# Editing a minibinder against a thioredoxin family protein

Target, a thioredoxin family protein from Pseudomonadota: MTEKAIFYHAGCGVCVDAEQAVADAIDPARYNVESVHLGEAPGRVAEAEAAGVKSVPALVLGGLPYHINFGAPLDALK

Starting binder, 78 residues: SELEEDEKEYDKYIEKIAKEDPEKAEKAKKKVKKAFKNFKKANSGQTSGGQPSPAEKELIKAAAEVIKLMLELEAKQQ

Structure prediction before any mutation:
């Protein structure tokens, strides 16, 4: 069974490139990456906060958040 | 700022990598340091609806490199 990763984003141009870079860096045989658009699914903002996400784009994997760039703070998406 | 918090976060991850593979950690540290320096110099906080700038792409690539190394480290410890 592969380990799950969640990529949180808000659909910005930087987020698109960040999503691709993450997909290229992660071995799909080991990890299953789910992409979550927080602008379209604002009900999932709380889970991102609980995982330590402060801004998007961000990847949560292995219980650690990786903030990939300057992004939108989660408060801006609520 | 969000950028400075991201830079500190990656420094912590790079320190963890260095405990297992100092050469890879130093390479990643140089890439991250260069990427943040170039981004600060470009003074872009700009996330338009268009394509990311070269400085933004460099940051994304540096982040992806650190993520990849962290996942390799955690896979070895599991």
């Amino acid at each position: 069974m592969t380990e799950k990763a969640i990529f949180y984003h808000a659909g910005c141009g930087v987020c698109v490139d960040a999503e691709q870079a993450v997909a290229d860096a992660i071995d799909p045989a080991r990890y299953n990456v789910e992409s979550v658009h927080l602008g379209e699914a604002p009900g999932r903002v709380a889970e991102a906060e609980a995982a330590g996400v402060k801004s998007v784009p961000a990847l949560v994997l292995g219980g650690l958040p990786y903030h990939i760039n300057f992004g939108a703070p989660l408060d801006a998406l609520k | 700022s969000e950028l400075e918090e991201d830079e500190k976060e990656y420094d912590k991850y790079i320190e963890k990598i260095a405990k297992e593979d100092p050469e890879k950690a130093e390479k990643a540290k140089k890439k991250v340091k260069k990427a943040f320096k170039n981004f600060k110099k470009a003074n872009s906080g700009q996330t338009s609806g268009g394509q990311p700038s070269p400085a933004e792409k460099e940051l994304i690539k540096a982040a992806a490199e650190v993520i990849k190394l962290m996942l390799e480290l955690e896979a070895k410890q599991q």

The target site combines a helical face (Val14, Asp17, Ala18, Ala21), strands (Tyr31, Leu61, Tyr66, His67) and a loop (Ile68, Asn69, Phe70). The binder covers it mainly with helices 1 and 3. All structures and binding effects here come from computation, not measurement. The incumbent is the best design so far, and residues are the binder's unless assigned to the target.

## Trial 1: Leu71Ile

Q: Does Leu71Ile affect binding?

A: It seems to: predicted binding improves, and the edit is kept. On helix 3, isoleucine retains leucine's contacts with target Ile26, Tyr31 and Leu61 and adds a backbone hydrogen bond to target Arg30. Branching nearer the backbone may fit this hydrophobic patch better.

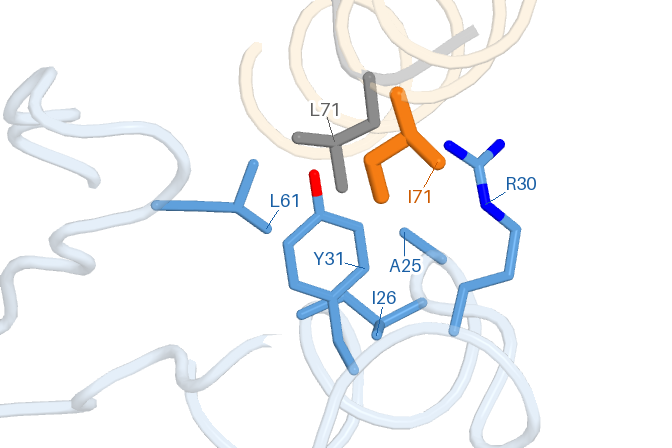
Leu71Ile, old side chain gray and new orange, with target Ile26, Arg30, Tyr31 and Leu61 in blue. Dashes in these pictures mark polar contacts in a single prediction; the text follows the consensus of the predictions, so the two can differ.

## Trial 2: Gly50Pro + Glu56Asn

Q: Would this pair be worth keeping?

A: Not especially; predicted binding barely changes. Pro50, in a loop, meets target Val14 and Gly71, and Asn56 on helix 3 hydrogen-bonds to target Asn69. Meanwhile Pro52 trades target Asp17 for Gly13. The incumbent stays.

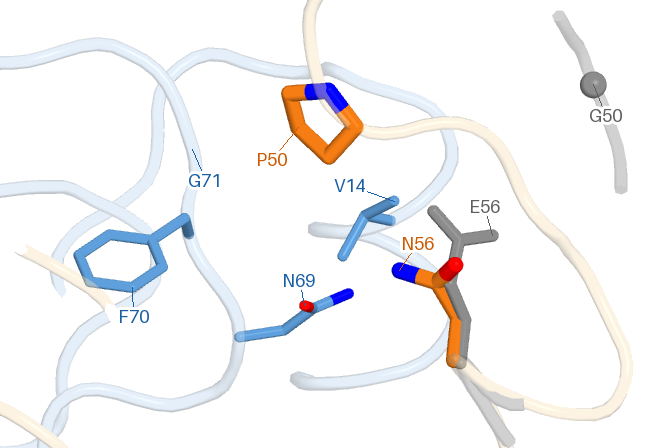
Gly50Pro + Glu56Asn near target Val14, Asn69 and Gly71, with the old binder overlaid on the new pose.

## Trial 3: Ala64Leu + Ile71Leu + Ala75Val

Q: Is this variant an improvement or a regression?

A: A large predicted regression. In the incumbent, these helix 3 positions lie along the target from its Ala21 to its Arg30 and Tyr31. The variant cannot be placed reliably, so contacts cannot single out a culprit.

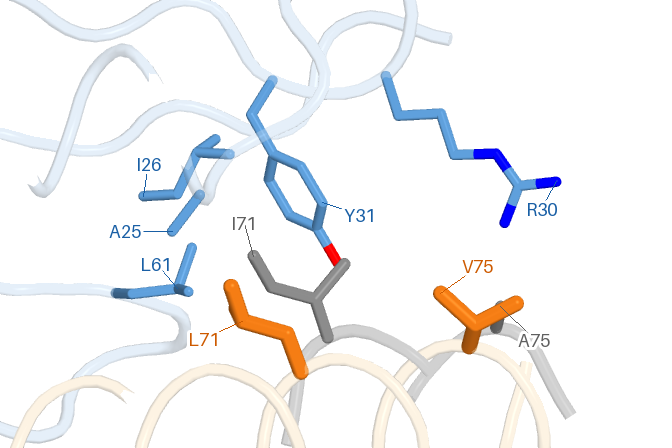
Ile71Leu + Ala75Val near target Ile26, Arg30, Tyr31 and Leu61.

## Trial 4: Glu2Lys + Ile67Glu

Q: What is this pair's effect on binding, in brief?

A: Strongly negative in the prediction, with no dependable bound arrangement. Glu2 only grazes the target, whereas Ile67 on helix 3 rests against target Leu59 and Tyr66. Burying a charge there is a plausible cause, though the edits are not separated.

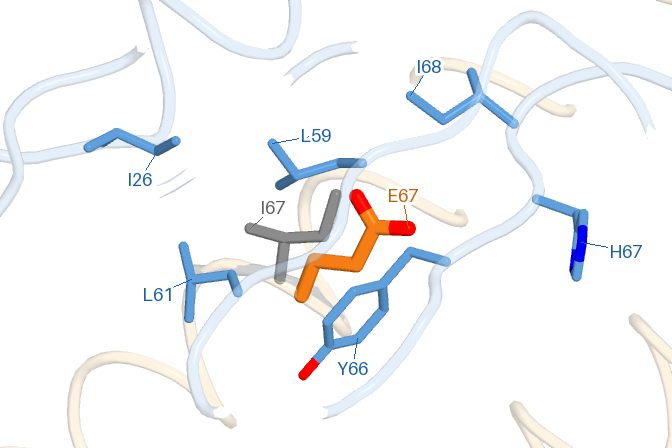
Ile67Glu, overlaid on the earlier pose, among target Leu59, Leu61 and Tyr66.

## Trial 5: Glu4Asp + Thr47Pro

Q: Do these edits affect binding?

A: They don't appear to in the model, and neither is kept. Position 4 on helix 1 has no lasting target contact either way. Loop residue Pro47 gains one with target Gly71, perhaps offset by Glu5 losing its salt bridge to target Lys54.

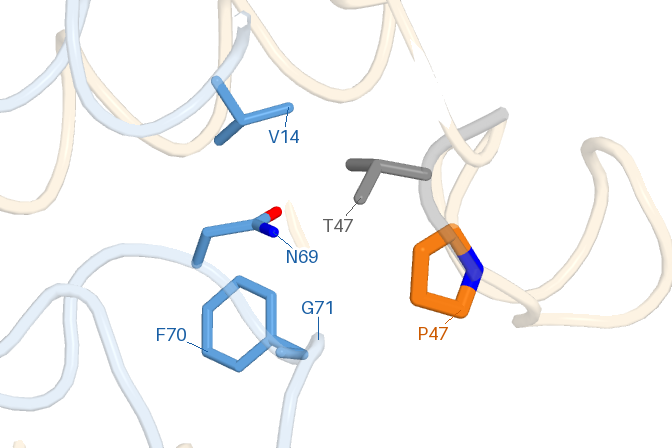
Thr47Pro near target Phe70 and Gly71.

## Trial 6: Gly50Pro

Q: Would Gly50Pro alone be worth keeping?

A: Not especially; computed binding hardly moves. Glycine skims target Gly13 and Val14, and proline skims only the former, while Asp6 loses its packing against target His67.

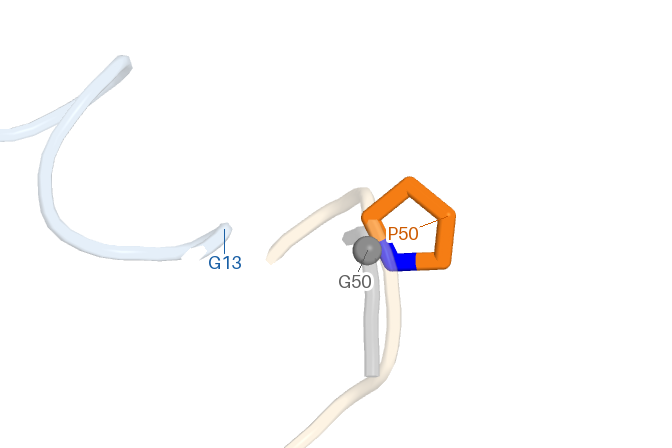
Gly50Pro beside target Gly13.

## Trial 7: Glu9Asp + Gln46Ser + Glu74Asp

Q: Is this an improvement or a regression?

A: Neither; it is predicted to match the incumbent, which stays. Shortening Glu9 on helix 1 loses its hydrogen bond to target His67. On helix 3, Asp74 keeps the bond to target Tyr31 and adds a possibly compensating salt bridge with target Arg30. Loop position 46 remains unengaged.

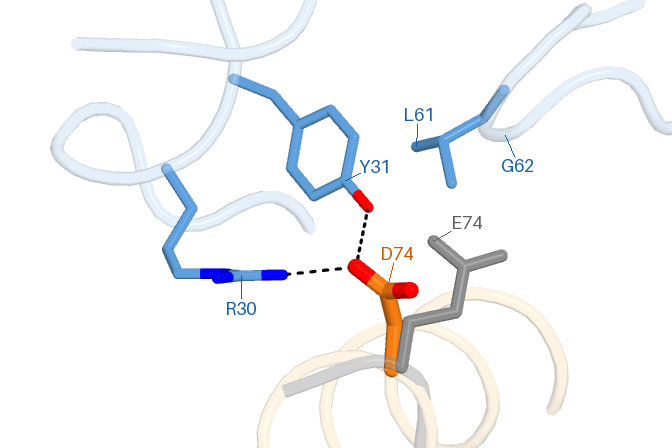
Glu74Asp near target Arg30 and Tyr31.

## Trial 8: Lys68Trp

Q: What is the effect of Lys68Trp, in brief?

A: Sharply negative for predicted binding. Lys68 on helix 3 only brushes target Ala25, and the variant has no trustworthy placement. A bulky ring may not fit this edge, but the contacts do not establish why.

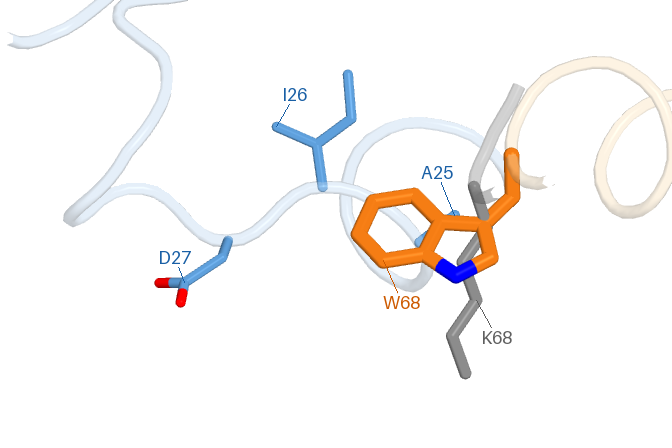
Lys68Trp near target Ala25, Ile26 and Asp27.

## Trial 9: Leu3Pro + Asp6Thr + Ser48His

Q: Does this trio affect binding?

A: It seems to: modelled binding improves, and all three carry forward. On helix 1, positions 3 and 6 still touch target Phe70, but Thr6 gives up aspartate's hydrogen bond and packing with target His67. Loop position 48 makes no stable contact before or after. These contacts leave the gain unexplained.

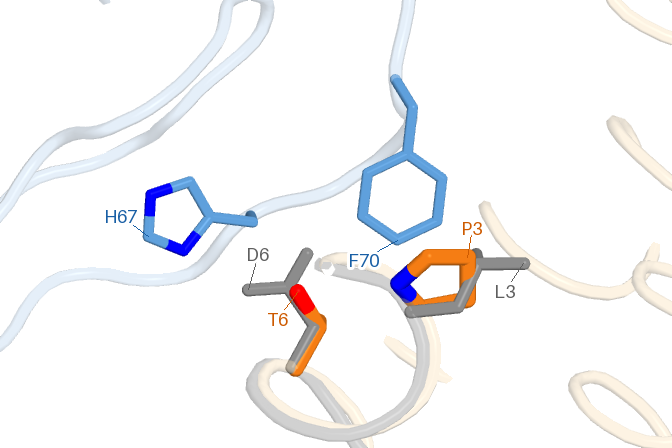
Leu3Pro + Asp6Thr beside target His67 and Phe70.

## Trial 10: Glu56Asn

Q: Would Glu56Asn alone be worth adopting?

A: Not especially; expected binding stays level. Asparagine adds a hydrogen bond to target Asn69 and contact with target Val14. His48 reaches target Phe70, Ala72 and Pro73, while Pro52 leaves target Asp17. Extra contacts need not make a better design.

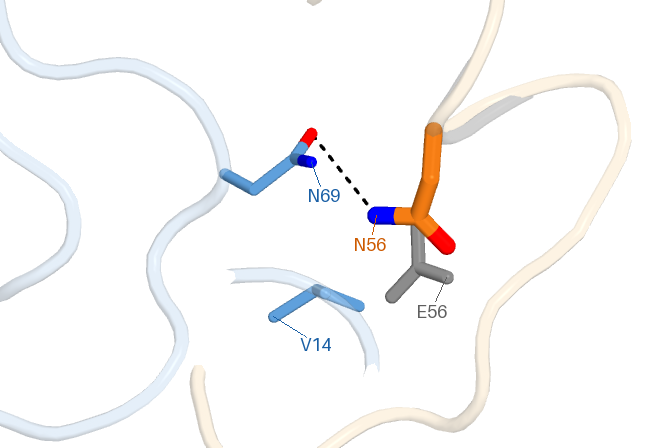
Glu56Asn with target Val14 and Asn69.

## Trial 11: Gly50Pro

Q: On the present incumbent, is Gly50Pro an improvement or a regression?

A: Neither; predicted binding is on par, so glycine stays. Proline again only grazes target Gly13, suggesting that stiffening this loop offers little by itself.

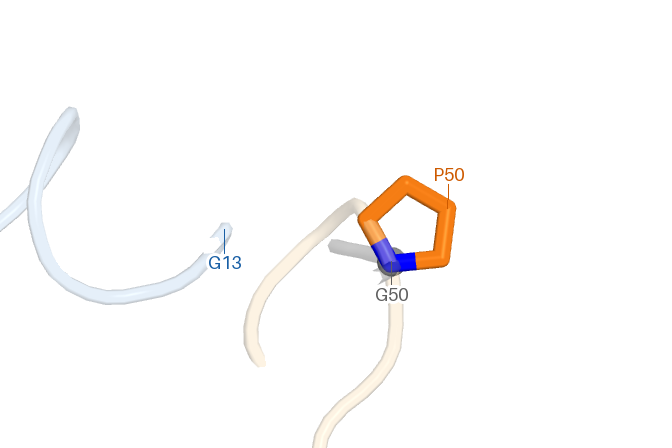
Gly50Pro near target Gly13.

## Trial 12: Thr6Trp + Tyr13Leu + Glu74Trp

Q: In short, what do these edits do to binding?

A: The computed effect is strongly negative. On helix 1, Leu13 keeps tyrosine's contact with target Tyr66 but loses target Leu64 and the hydrogen bond to target Pro65's backbone. Trp74 exchanges a hydrogen bond to target Tyr31 for packing against target Leu61, Gly62 and Tyr66. Trp6 adds packing and a hydrogen bond at target His67. Lost polar contacts or added bulk could be responsible.

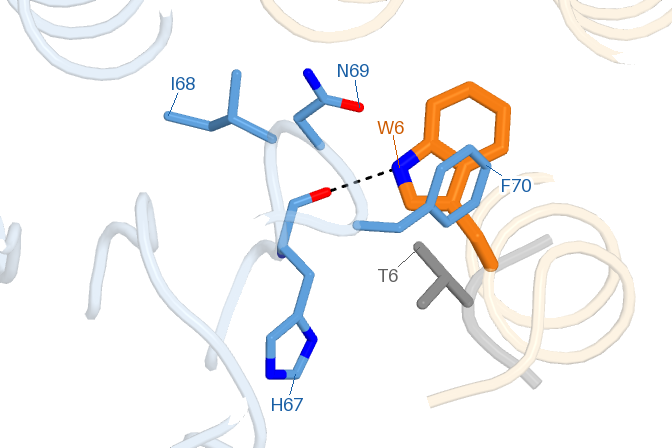
Thr6Trp near target His67 and Phe70.

## Trial 13: Gly50Pro + Ala64Met

Q: Does this pair affect binding?

A: It seems to: predicted binding strengthens, and both edits are kept. Ala64 scarcely reaches target Ala21 and Ala25, whereas methionine settles against target Ala21, Val22 and Ile68. Glu56 also gains a backbone hydrogen bond to target Asn69. Since Gly50Pro alone is neutral on the same incumbent, the gain points to Met64, whose flexible chain probably fills hydrophobic space.

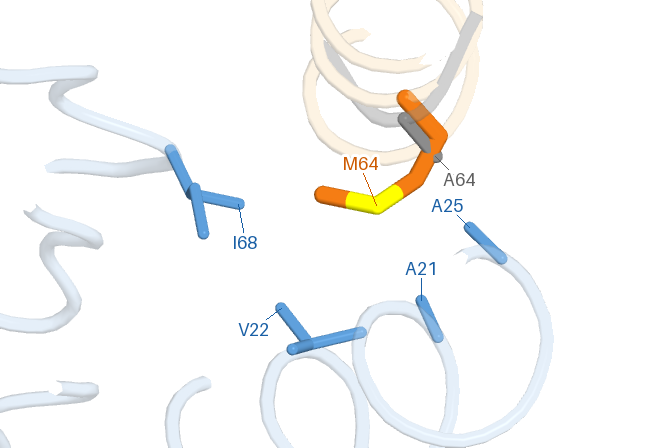
Ala64Met among target Ala21, Val22, Ala25 and Ile68.

## Trial 14: Glu2Tyr + Ile60Asn

Q: Would these edits be worth keeping?

A: Yes, modelled binding improves, and both join the incumbent. Ile60 on helix 3 lies against target Asp17, Ala18 and Ile68. Asparagine still touches target Ala18 and hydrogen-bonds to target Asp17, Asn69 and the Val14 backbone, though Tyr13 loses its bond to target Pro65. Position 2 only skims target Phe70 either way, so an amide matching polar neighbours is the likelier explanation, although it is not tested alone.

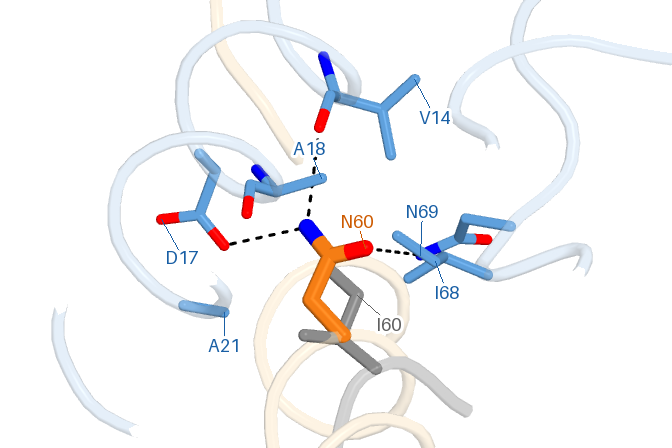
Ile60Asn among target Val14, Asp17, Ala18 and Asn69.

## Trial 15: Ala63Tyr

Q: Is Ala63Tyr an improvement or a regression?

A: A large regression in predicted binding. Ala63 on helix 3 sits against target Ile68. Tyrosine also reaches target Asn69 and Phe70, but Ile71 loses target Tyr66 and Glu74 loses target Leu64. The ring may wedge the helix's far end away.

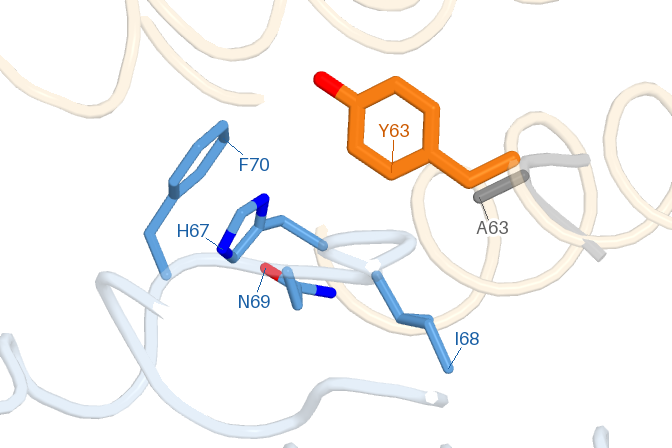
Ala63Tyr beside target Ile68, Asn69 and Phe70.

## Trial 16: Tyr13Trp

Q: What is the predicted effect of Tyr13Trp on binding?

A: Negative, so tyrosine stays. Either ring contacts target Tyr66, but with tryptophan, Met70 no longer does. The larger ring may disturb their shared packing, outweighing new contacts from Gly49 to target Gly13 and from Ile67 to target Ile68.

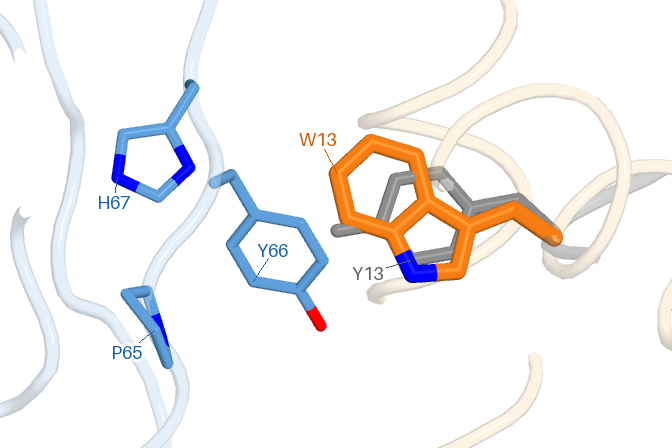
Tyr13Trp near target Pro65, Tyr66 and His67.

## The final design

The best design comes from trial 14 and is predicted to bind far better than the start. It carries Glu2Tyr + Leu3Pro + Asp6Thr + Ser48His + Gly50Pro + Ile60Asn + Ala64Met + Leu71Ile.

Final binder: SYPEETEKEYDKYIEKIAKEDPEKAEKAKKKVKKAFKNFKKANSGQTHGPQPSPAEKELNKAAMEVIKLMIELEAKQQ

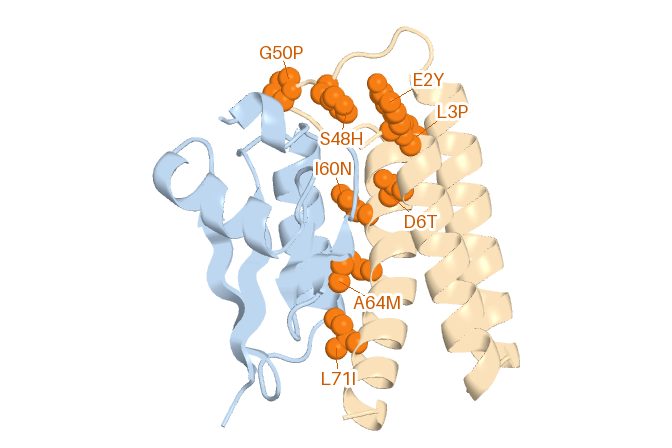
The final complex, target pale blue and binder pale orange, with side chains changed from the start as orange spheres.

## What this target wants

The predictions favor a largely hydrophobic helix 3 face: small Ala63 against target Ile68, flexible Met64 against target Ala21 and Val22, Ile67 and Met70 on target Tyr66, and branched Ile71 by target Tyr31 and Leu61. Position 60 appears to suit an amide that can bond to target Asp17 and Asn69.

On helix 1, Glu9 and Tyr10 hydrogen-bond to target His67, and Tyr13 meets target Tyr66. Pro3, Thr6, Phe36, Phe39 and Leu59 give target Phe70 mostly nonpolar surroundings.

The predictions disfavor added bulk at positions 13, 63 and 68, and probably a charge at 67. Loop prolines at 47 or 50 and asparagine at 56 appear to offer little on their own.